# Reading the Interface of an Interleukin-22 Minibinder

A phenylalanine in a loop of human interleukin-22 marks the site for this 70-residue minibinder. Around it, the target offers glutamates, prolines and, farther along, a pair of arginines.

Target sequence: APISSHCRLDKSNFQQPYITNRTFMLAKEASLADNNTDVRLIGEKLFHGVSMSERCYLMKQVLNFTLEEVLFPQSDRFQPYMQEVVPFLARLSNRLSTCHIEGDDLHIQRNVQKLKDTVKKLGESGEIKAIGELDLLFMSLRNACI

Starting binder: SKSVEELKSELKRILKVLIRNSKKGSKREQYYKDTLKSVDNMTREEVISHIDAFEEFMEVHPEFAKGLDQ

Co-folded model of the target and the binder:
């Protein structure tokens, strides 16, 4: 299996009660607007065939996609939570900039591409669904990158 | 310590540099432009959070900081 390098986040990033609450509130507000409750983006399929040591690199890819393709275009929605949460998640992305994988990552890219395709297929509804899963994104980043 | 108005001025300057160095028409450029429109309505804490995140981003991606002191 490929070896991930510099794929760690300090646990303190996830021990900030104010921003943790705001992230979960953002997810809750978006989930109330989500009409695709039978679809899950961050779930078992995303992690299928991905070792524990690879999960942070996987979540880096999901985080970057979410920032660039979901949060940036929707940045005027769900205020005041969105305005506070986007810079927080962007800092996590910055701190993973040196997170790389040595060797073949095709299995990871395939899993991430399936998530990307699902979001794109649903259009704006897919973006709302992804925002509604920010609590799962937060937890998955914590669990994978600490 | 800087006033909230001084911090807002600083954030606006940073955002204008980020916009200038972003690919035209990109979602990143759109985000910076939308954020710029929101600065005057931000709390002190929100302004500081954005400055911190953008300064870290520019450390990682120095091409986005081109012209910051101009």
């Amino acid at each position: 299996a490929p070896i991930s390098s510099h794929c760690r986040l300090d646990k303190s990033n996830f021990q900030q009660p104010y921003i943790t609450n705001r992230t979960f509130m953002l997810a809750k507000e978006a989930s109330l607007a989500d009409n695709n409750t039978d679809v899950r983006l961050i779930g078992e399929k995303l992690f299928h065939g991905v070792s524990m040591s690879e999960r942070c690199y996987l979540m880096k890819q999901v985080l970057n996609f979410t920032l660039e393709e979901v949060l940036f275009p929707q940045s005027d929605r769900f205020q005041p939570y969105m305005q506070e949460v986007v810079p927080f998640l962007a800092r996590l992305s910055n701190r993973l900039s040196t997170c790389h994988i040595e060797g073949d990552d095709l299995h990871i890219q395939r899993n991430v591409q399936k998530l990307k395709d699902t979001v794109k297929k649903l259009g704006e509804s897919g973006e709302i669904k992804a925002i509604g899963e920010l609590d799962l994104l937060f937890m998955s980043l914590r669990n994978a990158c600490i | 310590s800087k006033s909230v108005e001084e911090l807002k001025s600083e954030l606006k300057r940073i955002l204008k540099v980020l916009i200038r160095n972003s690919k035209k028409g990109s979602k990143r450029e759109q985000y910076y432009k939308d954020t710029l429109k929101s600065v005057d309505n931000m709390t002190r804490e929100e302004v500081i959070s954005h400055i911190d995140a953008f300064e870290e981003f520019m450390e990682v991606h120095p091409e986005f900081a081109k012209g910051l002191d101009q």

All structures and outcomes here are computed predictions, not measurements. Replacements are always in the binder, and each mutant is built on and compared with the current lead, initially the starting binder.

## Y31I+H50F

Problem: Binder Y31, in helix 2, rests against target F72, S75 and V86. Binder H50, in helix 3, touches target Q83 and P87 and hydrogen-bonds to the Q83 backbone. What is the predicted binding outcome of Y31I+H50F?

Solution: Greatly impaired binding is predicted, with no reliable placement of the binder. Losing the tyrosine ring or the histidine's hydrogen bond could be responsible, but the two effects cannot be separated.

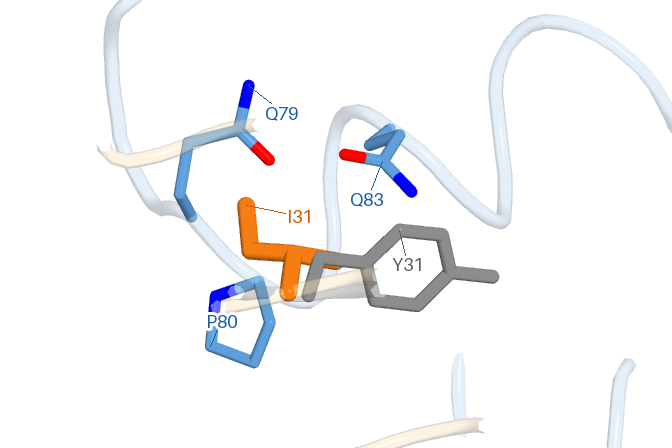
Y31I is overlaid near target Q79, P80 and Q83, with the old side chain gray, the new one orange and target residues blue. Dashes in these pictures mark polar contacts in a single prediction; the text follows the consensus of the predictions, so the two can differ.

## K27N

Problem: Binder K27, in helix 2, lies against target E69 and P73 and forms a salt bridge with E69. Does K27N make a better binder?

Solution: No, a far worse one is predicted, and its position is uncertain. Asparagine is short and neutral, so it probably supplies neither lysine's reach nor its charge pairing.

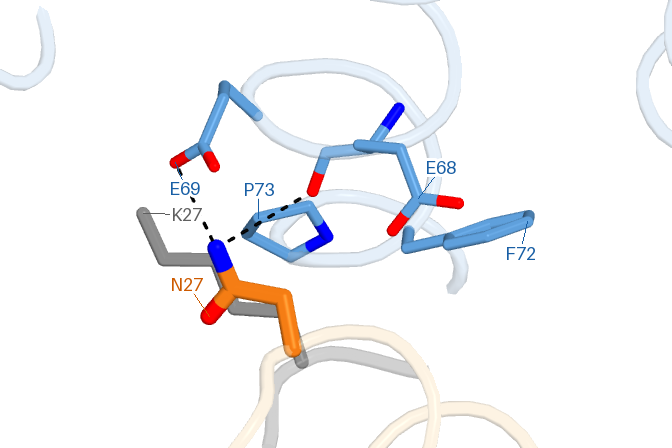
K27N is shown with target E68, E69, F72 and P73.

## K27V

Problem: Binder K27 meets target E69 and P73 with a long chain ending in a positive charge. Is K27V worth pursuing for binding?

Solution: No, it is predicted to bind far worse, without a dependable pose. Valine cannot form the salt bridge, and its branching near the backbone may also suit the helix poorly.

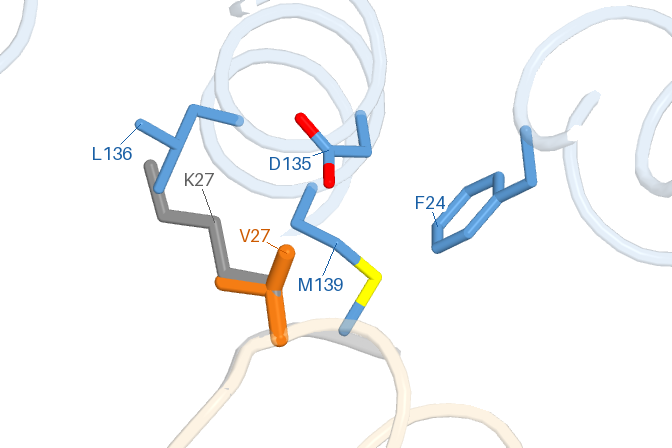
K27V is overlaid near target F24, D135, L136 and M139.

## R28A

Problem: Binder R28, in helix 2, forms a salt bridge with target E68 and leans on F72. Does R28A help, hurt or make no difference?

Solution: It hurts predicted binding badly, and no convincing complex emerges. Alanine removes both the charge and the long side chain, so either lost interaction may matter.

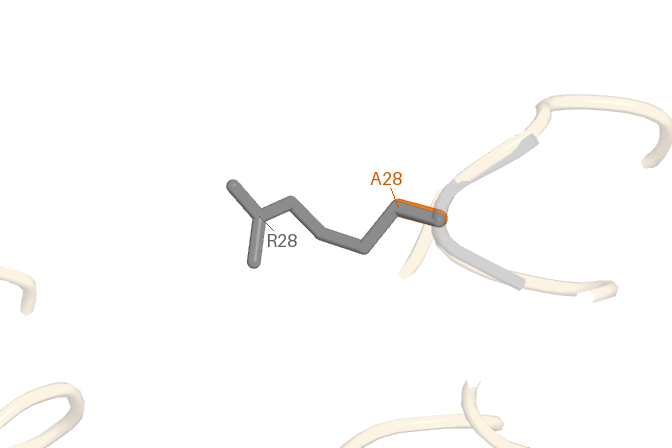
R28A is overlaid, with no target residue close enough to draw.

## Y31I+F57A

Problem: Binder Y31 contacts target F72, S75 and V86, while binder F57, in helix 3, only grazes target N94. What is the verdict on Y31I+F57A?

Solution: Strongly detrimental in the prediction, with the binding geometry unresolved. Y31I is common to this mutant and Y31I+H50F, which casts suspicion on it, though neither isolates it.

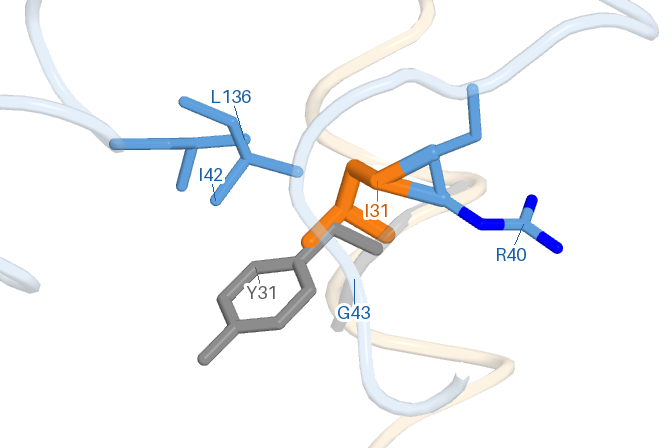
Y31I is overlaid near target R40, I42, G43 and L136.

## S49L

Problem: Binder S49, in helix 3, just brushes target P87. How would you characterise the binding outcome of S49L?

Solution: Improved binding is predicted, and this mutant becomes the current lead. The leucine settles against target E84 and P87, probably covering surface that serine is too small to reach.

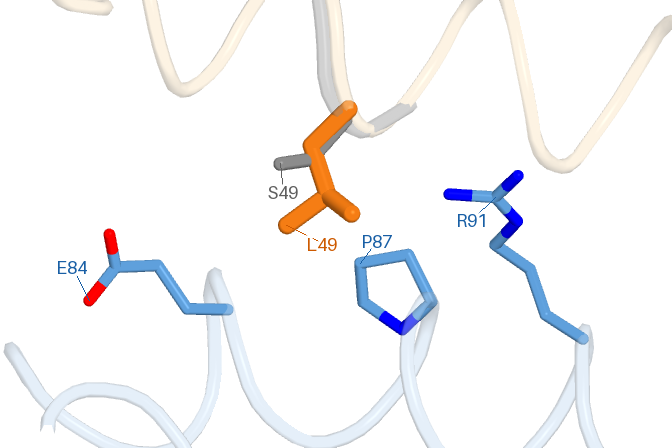
S49L is shown with target E84, P87 and R91.

## H50W+E56D

Problem: Binder H50 touches target Q83 and P87 and hydrogen-bonds to the Q83 backbone. Binder E56, also in helix 3, forms salt bridges with target R91 and R95. Does H50W+E56D make a better binder?

Solution: No, a far worse one is predicted, with no trustworthy pose. Tryptophan may crowd its neighbours, or the shorter aspartate may fall short of the arginines.

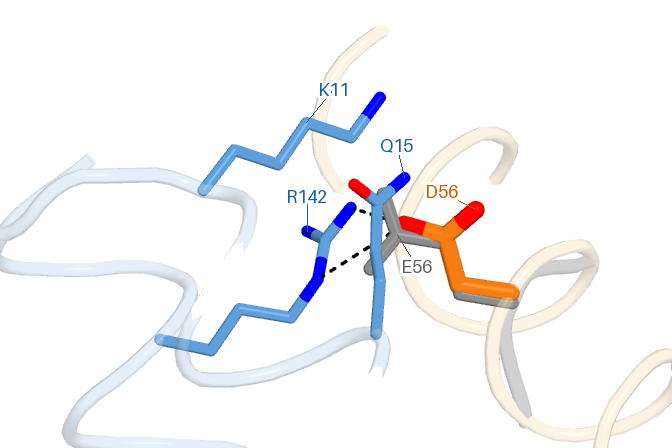
E56D is overlaid near target K11, Q15 and R142.

## K27Y+H50L

Problem: Binder K27 pairs with target E69 beside P73, and binder H50 hydrogen-bonds to target Q83 beside P87. Is K27Y+H50L worth pursuing?

Solution: No, it is expected to bind far worse, and its placement is doubtful. Tyrosine lacks the charge and leucine the hydrogen-bonding side chain, so either could contribute.

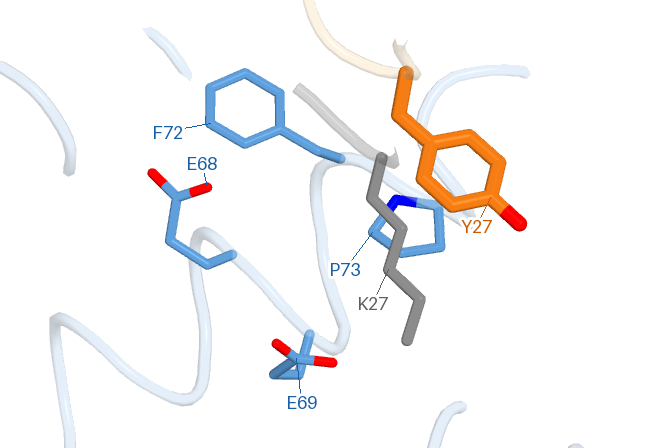
K27Y is shown with target E68, E69, F72 and P73.

## K27H

Problem: Binder K27 touches target P73 and offsets the negative charge of E69. How does K27H rate: helpful, harmful or neutral?

Solution: Very harmful to predicted binding, leaving no reliable pose. Histidine is shorter than lysine and mostly uncharged at neutral pH, which likely makes it a poor partner for target E69.

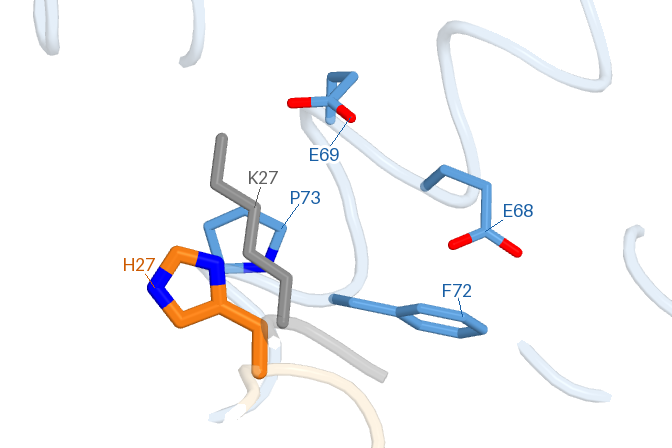
K27H is shown with target E68, E69, F72 and P73.

## L49F

Problem: Binder L49 rests against target E84 and P87. What is the verdict on L49F?

Solution: Strongly detrimental to computed binding, with the complex poorly defined. Phenylalanine is also hydrophobic, but its rigid ring may not fit where leucine does.

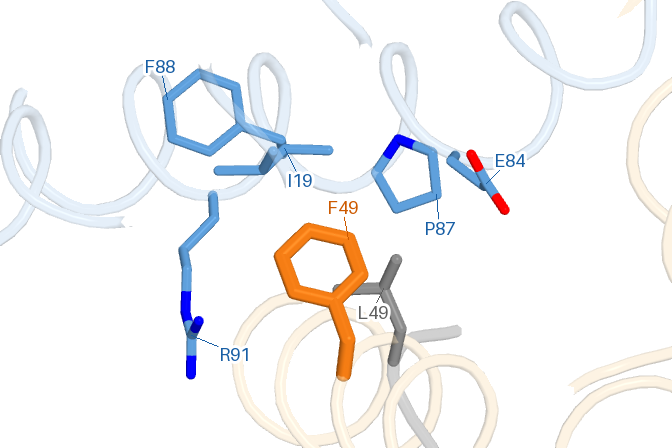
L49F is shown with target I19, E84, P87, F88 and R91.

## K27M

Problem: Binder K27 combines packing against target E69 and P73 with a salt bridge to E69. What is the binding outcome of K27M?

Solution: Greatly impaired binding is predicted. Methionine still touches both target residues, but the salt bridge is gone. Because the packing survives, this comparison points to charge as lysine's key contribution.

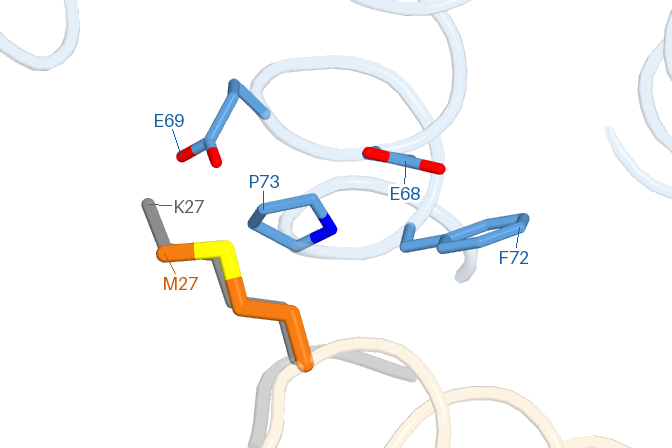
K27M is shown with target E68, E69, F72 and P73.

## F57G

Problem: In the current lead, binder F57 lies against target N94. Does F57G make a better binder?

Solution: No, a worse one is predicted. Glycine hardly reaches target N94. Binder K27 stops packing against target E69, binder A53 loses its backbone hydrogen bond to target N94, and binder V60 leaves target S97, although binder E46 gains a hydrogen bond to target Q83. Such scattered changes suggest that glycine loosens or shifts helix 3.

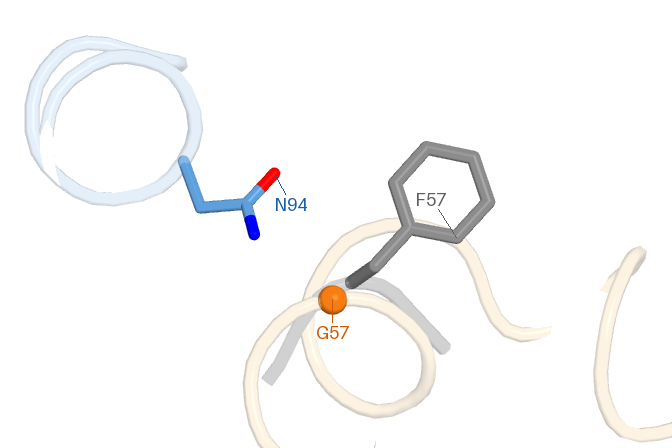
F57G is shown with target N94.

## K27L+F57Q

Problem: Binder K27 pairs with target E69 and touches P73, while binder F57 contacts target N94. Is K27L+F57Q worth pursuing?

Solution: No, it is predicted to bind far worse, in no settled orientation. Losing the charge fits the other results at position 27, but the share due to F57Q is unknown.

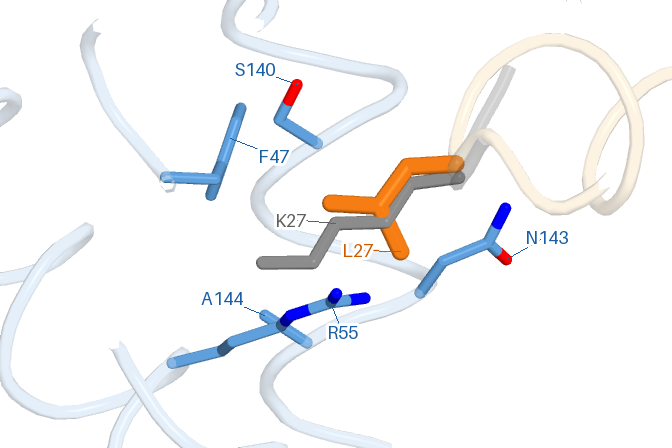
K27L is overlaid near target F47, R55, S140, N143 and A144.

## L49K

Problem: Binder L49 covers part of target E84 and P87. Does L49K help, hurt or make no difference?

Solution: It hurts predicted binding severely, and no dependable contacts can be read. Lysine might seem a partner for target E84, but a long, charged side chain may be costly to bury beside P87.

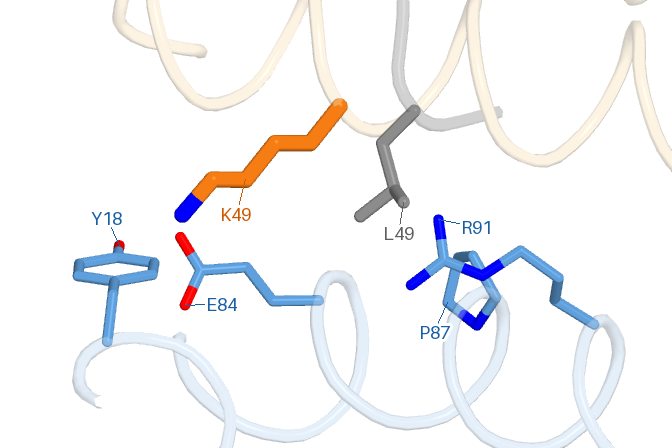
L49K is shown with target Y18, E84, P87 and R91.

## E46L

Problem: Binder E46, in helix 3, touches target E84, which carries the same charge. What is the verdict on E46L?

Solution: Beneficial for predicted binding, so E46L joins S49L in the current lead. Leucine contacts target Q83 and E84, and binder S38 gains a hydrogen bond to Q83. Relief of charge repulsion and added packing probably both contribute.

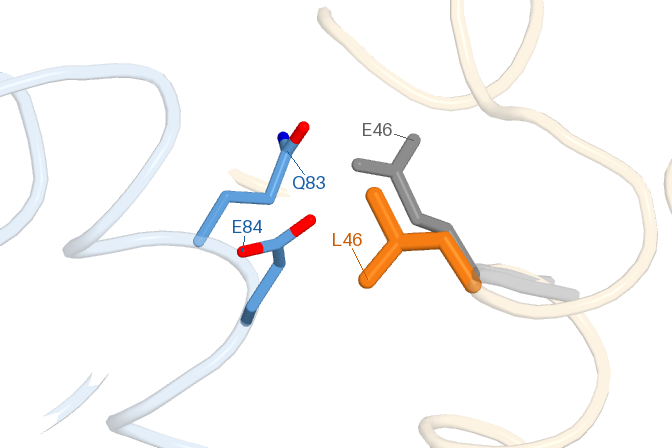
E46L is shown with target Q83 and E84.

## Y31F

Problem: Binder Y31 sits against target F72, S75 and V86. How would you characterise the binding outcome of Y31F?

Solution: Greatly impaired binding is predicted. Phenylalanine keeps the same neighbours, while binder S38 loses its hydrogen bond to target Q83. The tyrosine hydroxyl appears important, though the contacts do not fully explain so large a drop.

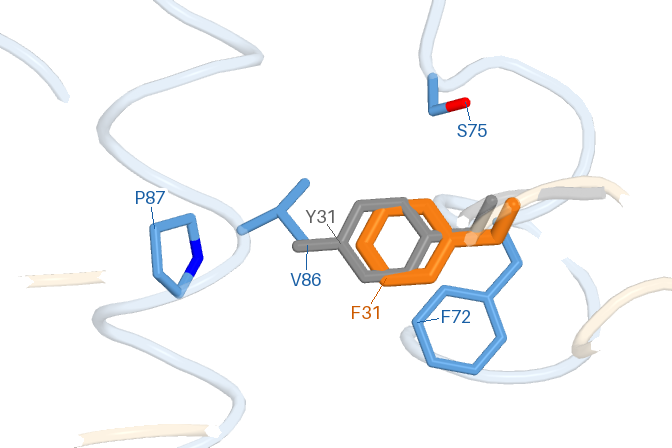
Y31F is shown with target F72, S75, V86 and P87.

## L49S+V60Q

Problem: Binder L49 contacts target E84 and P87, and binder V60, in helix 3, touches target S97. Does L49S+V60Q make a better binder?

Solution: Yes, a slightly better one is predicted, and it becomes the current lead. The restored serine only skims target P87, while glutamine keeps the contact with target S97 and adds a hydrogen bond to it. That bond may offset the lost leucine packing, but neither replacement is tested alone in this background.

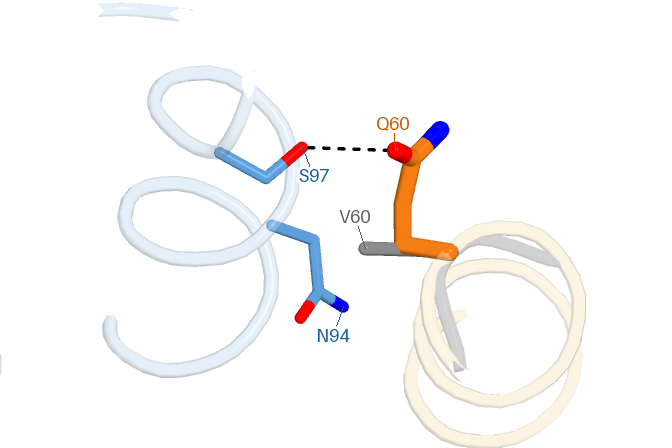
V60Q is shown with target N94 and S97.

## E46L+V60Q

The last mutant is the best overall. With position 49 back to serine, it differs from the start by E46L+V60Q. It is predicted to bind far better than the start, through a confidently modelled interface.

Final binder: SKSVEELKSELKRILKVLIRNSKKGSKREQYYKDTLKSVDNMTRELVISHIDAFEEFMEQHPEFAKGLDQ

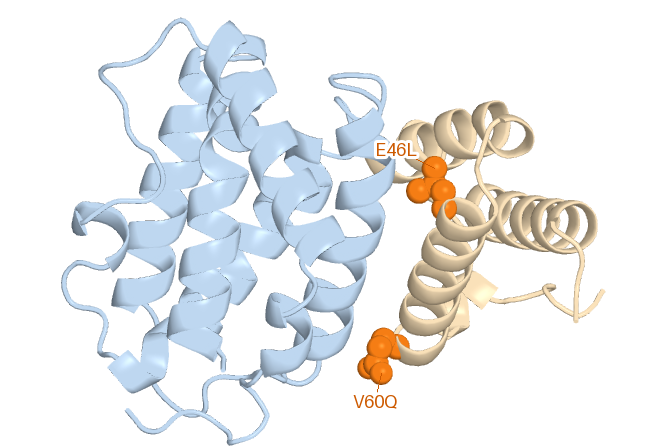
The final complex shows the target in pale blue and the binder in pale orange, with the E46L and V60Q side chains as orange spheres.

## What interleukin-22 asks of a binder

On binder helix 2, the predictions favor long, positive side chains, K27 and R28, opposite target E69 and E68. They also favor a complete tyrosine at binder position 31 against target F72, S75 and V86.

On helix 3, they favor leucine at 46 beside target Q83 and E84 and, more tentatively, a hydrogen-bonding glutamine at 60 facing target S97. The best design retains binder H50 against target Q83 and P87, a small A53 against target P87 and R91, an acidic E56 pairing with target R91 and R95, and F57 against target N94. Binder H50 and E56 are changed only in double mutants, and A53 never, so their individual needs are less certain. Position 49 accepts serine or leucine.

The predictions argue against removing the binder's positive charge at 27 or 28, dropping the hydroxyl at 31, facing target E84 with an acid at 46, and placing phenylalanine or lysine at 49 or glycine at 57.